Side-chain replacements in a minibinder against Sama_1929

The starting design is a 66-residue minibinder that lays two helices against Sama_1929, a YcgL domain-containing protein from Shewanella amazonensis. All structures and binding changes described here are computational predictions, not experimental observations.

Target sequence: MICAVYKSSRKQETYLFVPKRDDFSQVPEPLLQMFGTPLLVMLLPLDRKEKLGIADIDKVRSELAQKGYYLQLPPPKDNLLTQHRRDLGIED

Starting design: NHHSEAEDLRELMMTIESMADIREMIRDLEENGDSEEDRAELRYLRDTYRFFFKRMIRLIRRLAQQ

Predicted complex (target, then binder):
């Protein structure tokens, strides 16, 4: 399965995953209003890539199957930095 | 601040990366897929590649004018 990944025009570090490019029919309208104009960033194969640095592929897969979309928000700034470093094993 | 030169360069790099990823998916499907589902997916990938190609051309033109 290949999903489409969009970046928010209104919220930084916010991404919306949908099963098919240009199909937002399963995304709640208030969410689309907050998200703004979506910018297509990539197509993501969900069967082979486990680490992207942005999201847990298993969580993305399950949310797409259950809801028809997955919204990735940045964690709180201090949590985002800590989580990112742990998940990637990078120290600055 | 999507139209600064630095942001345009970042977007161009991401666009090129996305095109390379799609080309790999197309090649894989051409070698291994022959169902009707696979042909529909191939068309979808090719259309998406064309979408990013048009974006790439726009970004190159914009950067050449700055």
């Amino acid at each position: 399965m290949i999903c489409a990944v969009y970046k928010s025009s209104r919220k930084q570090e916010t991404y919306l995953f949908v099963p098919k490019r240009d199909d937002f029919s399963q995304v709640p309208e208030p969410l689309l209003q907050m998200f703004g104009t979506p910018l297509l960033v990539m197509l993501l194969p969900l069967d082979r890539k486990e680490k992207l640095g942005i999201a847990d592929i298993d969580k993305v897969r399950s949310e797409l199957a259950q809801k028809g979309y997955y919204l990735q928000l940045p964690p709180p700034k201090d949590n985002l930095l800590t989580q990112h470093r742990r998940d990637l094993g990078i120290e600055d | 601040n999507h139209h600064s030169e630095a942001e345009d360069l970042r977007e161009l790099m991401m666009t090129i990366e996305s095109m390379a990823d799609i080309r790999e998916m197309i090649r894989d499907l051409e070698e291994n897929g022959d169902s009707e589902e696979d042909r529909a997916e191939l068309r979808y990938l090719r259309d998406t590649y064309r979408f990013f190609f048009k974006r790439m051309i726009r970004l190159i033109r914009r950067l050449a004018q700055q």

The site centers on the target strand from Leu39 to Pro45. On the binder's first helix, Met14 rests on target Val41, Ser18 hydrogen-bonds to that residue's backbone, and Ile22 and Met25 together cover target Ile2, Leu43 and Pro45. On the second helix, Tyr44 and Thr48 meet the target loop bearing Lys20 and Arg21, while Phe51, Phe52 and Arg55 gather around target Leu40. Each mutant is built on the running best and compared with it.

The first mutant, F51Y+R58E, is predicted to be slightly affinity-enhancing. Binder Tyr51 keeps a ring against target Leu40 and adds a hydrogen bond to its backbone, while position 58 has no lasting contact before or after. The binder also shifts, and its Ser18 trades the backbone of target Val41 for that of Leu43. The added bond is a plausible contributor, but the two replacements are not tested separately. Both are carried forward.

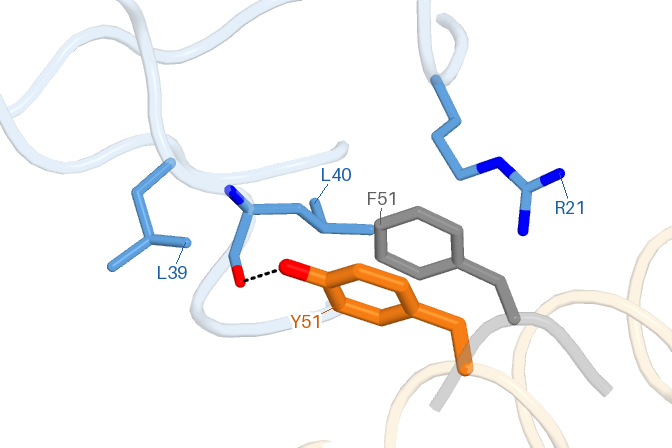
F51Y beside target Arg21, Leu39 and Leu40, with the old side chain in gray, the new one in orange and target residues in blue. In every panel, a dashed line is a polar contact in that particular model; the text counts only contacts that most of the models share.

Modeling suggests that, upon T48N, the binder retains about the same affinity. Like threonine, Asn48 hydrogen-bonds to target Arg21 and lies against Arg21 and Leu43, so one neutral polar group seems to stand in for another. The running best keeps Thr48.

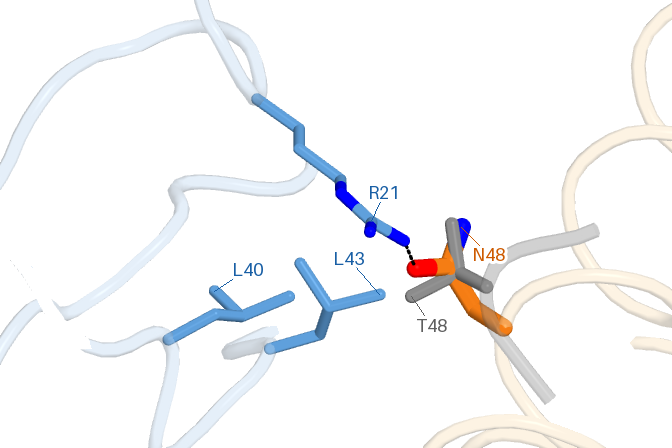
T48N with target Arg21, Leu40 and Leu43.

Swap in T48D and the predicted binding ends up weaker. Binder Asp48 forms a salt bridge with target Arg21, but on the first helix Glu11 and Met14 lose target Val41, and Ser18 loses Met42. An attractive charge pair may not repay a disturbance elsewhere, and the replacement is dropped.

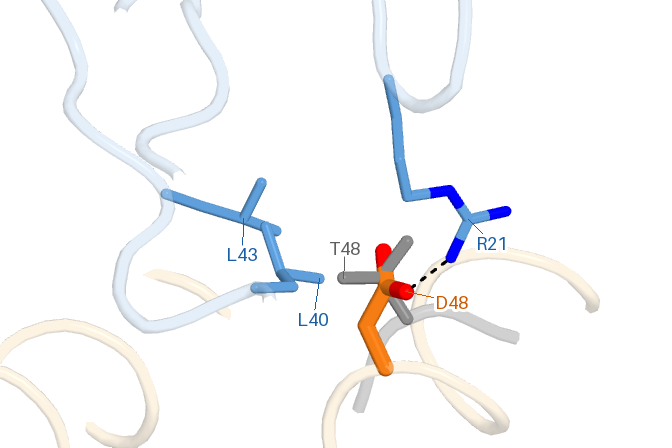
T48D with target Arg21, Leu40 and Leu43.

At the neighboring position, D47E is computed to be an affinity-reducing change. In the running best, Asp47 forms a salt bridge with target Arg21. Glu47 has the same charge but only grazes the arginine, and binder Tyr44 loses its hydrogen bond to that residue's backbone. The extra methylene probably misplaces the carboxylate, so Asp47 stays.

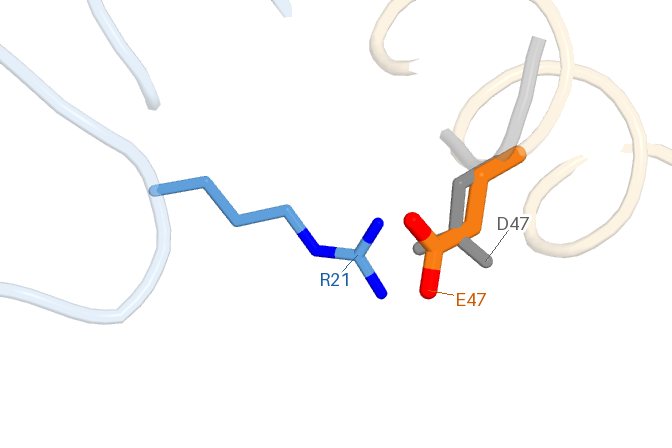
D47E with target Arg21.

Upon E17M, on the first helix, the model suggests that the binder gains affinity. Both side chains lie against target Met42, but methionine offers a flexible, nonpolar partner, which likely suits this surface better than a charge that prefers water. Binder Glu11 also leaves target Val41 for a salt bridge with Lys7. Met17 joins the running best.

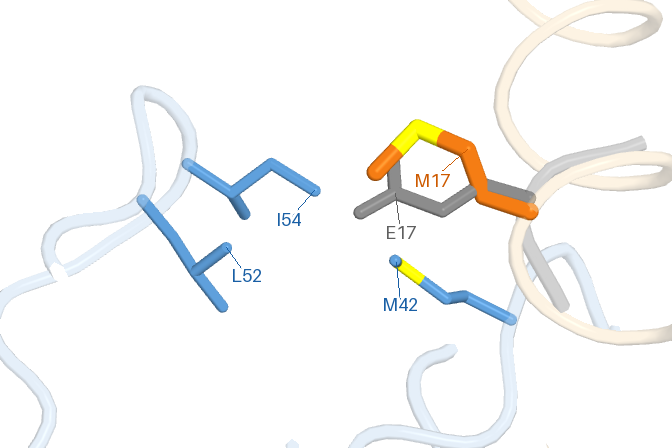
E17M with target Met42, Leu52 and Ile54.

Introduce S18W+Y44Q and the design is expected to bind far more weakly. Binder Ser18 had touched target Met42 and bonded to the Leu43 backbone, while Tyr44 had lain along target Lys20 and Arg21. The mutant cannot be placed reliably on the target. Tryptophan may crowd the strand, and glutamine lacks the ring that covered the loop, but their effects cannot be separated. Neither is kept.

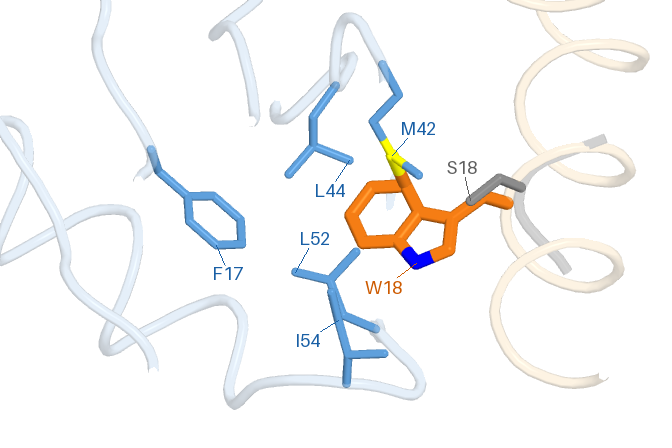
S18W, with the old binder superimposed on the new pose, near target Phe17, Met42, Leu44, Leu52 and Ile54.

In the modeled complex, M14V is a strongly affinity-reducing change. Binder Met14 spans target Val41, Met42 and Ile54, whereas Val14 reaches only Met42, and salt bridges from binder Glu11 and Asp21 disappear too. Valine is short, branches next to the backbone and is less suited to helices, any of which could matter. Met14 remains.

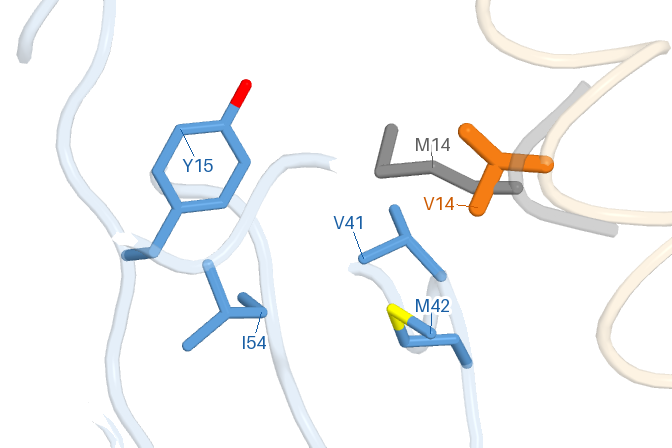
M14V with target Tyr15, Val41, Met42 and Ile54.

Modeling indicates that with E7P+D21A, both on the first helix, the binder loses affinity. Pro7 gives up a salt bridge with target Lys7, and Ala21 still touches target Pro45 but cannot pair with Arg48. Binder Glu11 and Glu24 lose their bridges to the same partners. Lost charge pairing and helix strain from proline are both possible causes, and the pair is discarded.

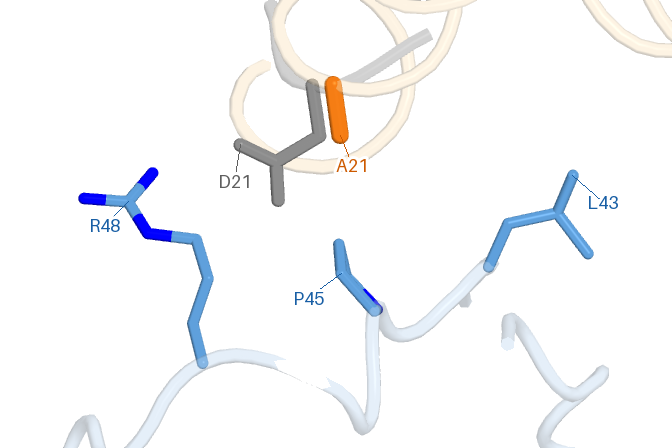
D21A with target Leu43, Pro45 and Arg48.

Swap in T48S and the design becomes a stronger binder in the prediction. Ser48 preserves the hydrogen bond to target Arg21 while shedding threonine's nonpolar contact with Arg21 and Leu43. Taken with the asparagine and aspartate mutants, this suggests that a neutral hydrogen-bonding group is enough here, although the contacts do not explain why the smallest does best. Ser48 is carried forward.

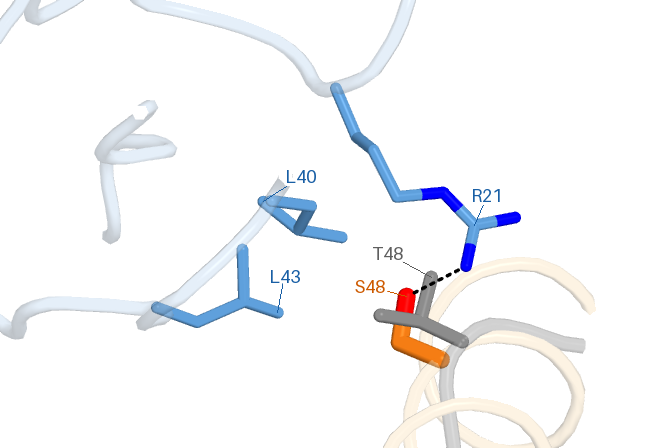
T48S with target Arg21, Leu40 and Leu43.

The S18T+D21Y mutant is predicted to be sharply affinity-reducing. Binder Thr18 retains the bond to the target Leu43 backbone, and Tyr21 adds contact with target Met42 and a hydrogen bond to Glu50. Meanwhile, binder Met14 leaves target Val41 and Met42 for Leu52, and binder Glu7 loses target Lys7. Added bulk at either position may displace the helix. Both replacements are set aside.

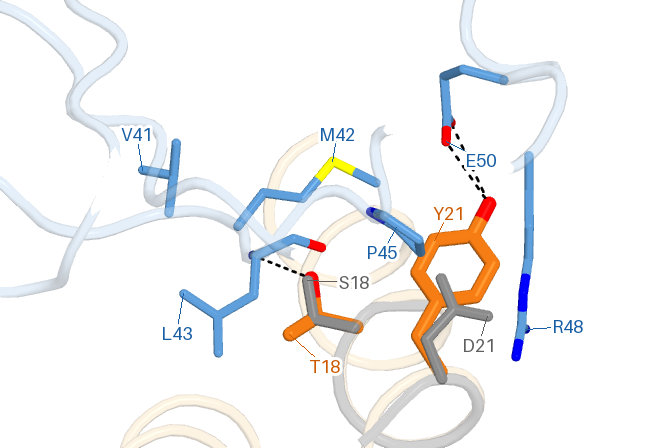
S18T+D21Y with target Val41, Met42, Leu43, Pro45, Arg48 and Glu50.

Upon M25L, the calculations suggest that the binder loses affinity. Leu25 keeps methionine's contact with target Ile2 and also touches Arg48, but farther along the helix binder Glu7 loses its bridge to target Lys7. The local contacts offer no clear explanation. Met25 is retained.

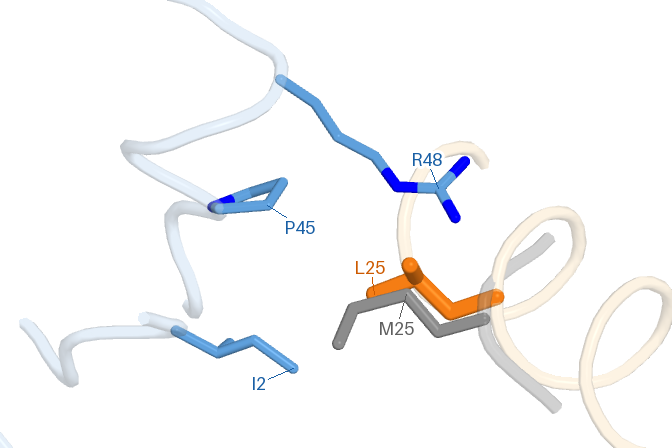
M25L with target Ile2, Pro45 and Arg48.

Put in D47N and the expected binding ends up far weaker. Asparagine is close to aspartate in size but lacks the charge for a salt bridge with target Arg21, and no trustworthy binding arrangement emerges. Together with D47E, this implies that both charge and length matter. The running best keeps Asp47.

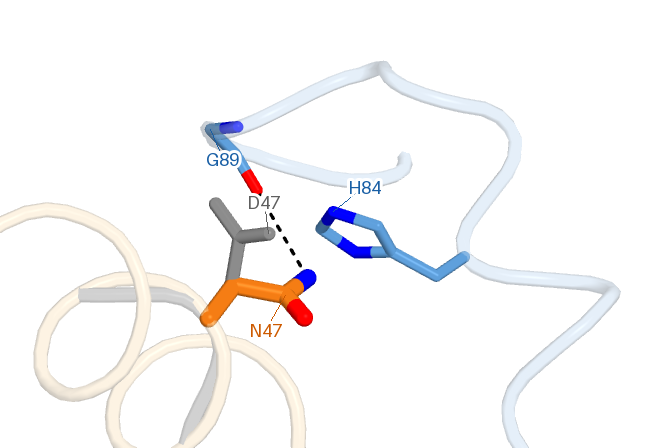
D47N, with the old binder superimposed on the new pose, near target His84 and Gly89.

For the binder in the computed complex, M14L is roughly affinity-neutral. Leu14 holds on to target Met42 and exchanges Val41 for Ile54. Since leucine and valine both give up Val41 yet fare so differently, sufficient nonpolar reach or helix compatibility seems more important than that particular contact. Met14 stays in place.

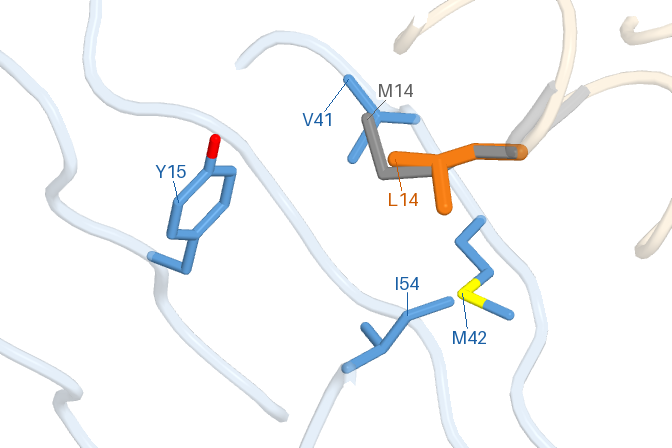
M14L with target Tyr15, Val41, Met42 and Ile54.

Modeling suggests that, upon Y51I, the binder loses much of its affinity. Tyr51 had rested on target Leu40 and hydrogen-bonded to its backbone, and with isoleucine the binder's placement becomes uncertain. Phenylalanine served in the starting design without a hydroxyl, so losing the aromatic ring is the likelier problem. Tyr51 is kept.

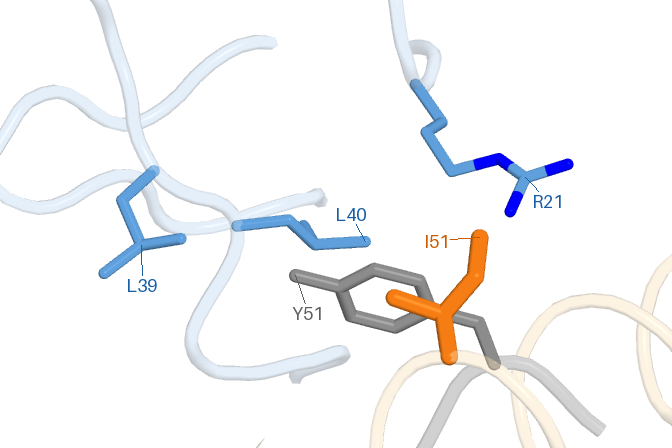
Y51I with target Arg21, Leu39 and Leu40.

Swap in Y44E and the model yields a weaker binder. Glu44 forms a salt bridge with target Lys20, but forfeits tyrosine's packing along Lys20 and Arg21 and its bond to the Arg21 backbone. Lysine and arginine have long hydrocarbon stems, and covering them appears to be worth more here than adding a charge pair. Tyr44 remains.

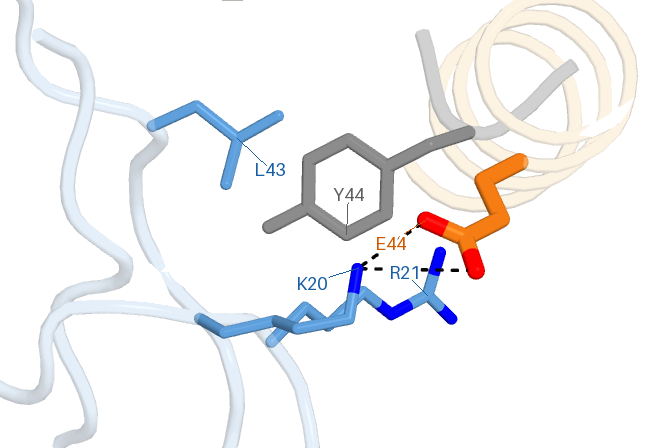
Y44E with target Lys20, Arg21 and Leu43.

The E7N mutant is, by prediction, probably affinity-reducing. Binder Asn7 makes no persistent contact where glutamate paired with target Lys7, and the bridge from binder Asp47 to target Arg21 is lost as well. This tentatively supports a negative charge at position 7, and Glu7 is retained.

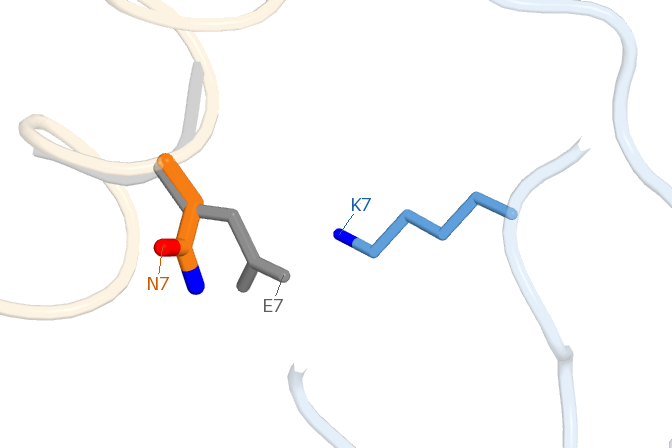
E7N with target Lys7.

The best design overall carries E17M+T48S+F51Y+R58E. It is predicted to bind far better than the starting design, and its interface is modeled with confidence.

Final design: NHHSEAEDLRELMMTIMSMADIREMIRDLEENGDSEEDRAELRYLRDSYRYFFKRMIELIRRLAQQ

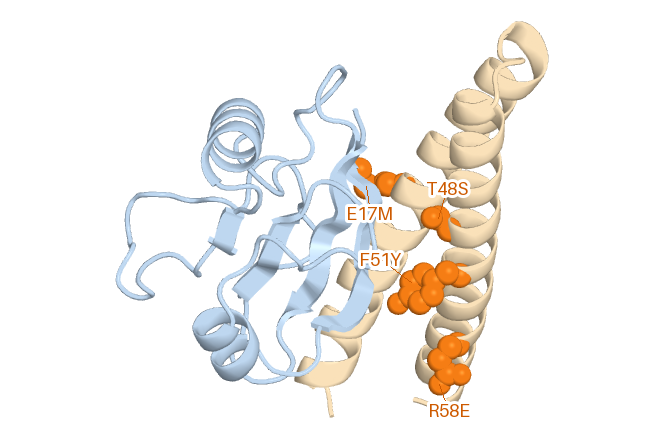
The final complex, with the target in pale blue, the binder in pale orange and side chains that differ from the start as orange spheres.

Against this target, the predictions favor a binder that covers the hydrophobic strand and hydrogen-bonds to its backbone. That means methionine or leucine at binder position 14, a small serine at 18, methionine over leucine at 25, and an aromatic ring at 51, with Ile22 and Phe52 completing the cover. Methionine is also preferred to glutamate at 17, although it is not among the final design's steady contacts.

Around the strand, the predictions favor well-placed partners for the target's basic residues. Target Arg21 is best met by binder Tyr44, the short, charged Asp47 and the small, neutral Ser48. Binder Glu7 and Glu11 pair with target Lys7, Glu24 with target Arg48, and Glu41 with target Lys20. The changes to avoid are valine at 14, removing the rings at 44 or 51, lengthening or neutralizing Asp47, aspartate at 48 and, on the evidence of combined replacements only, extra bulk around 18 and 21. A new salt bridge or hydrogen bond does not by itself improve predicted binding, so weigh it against what the rest of the interface gives up.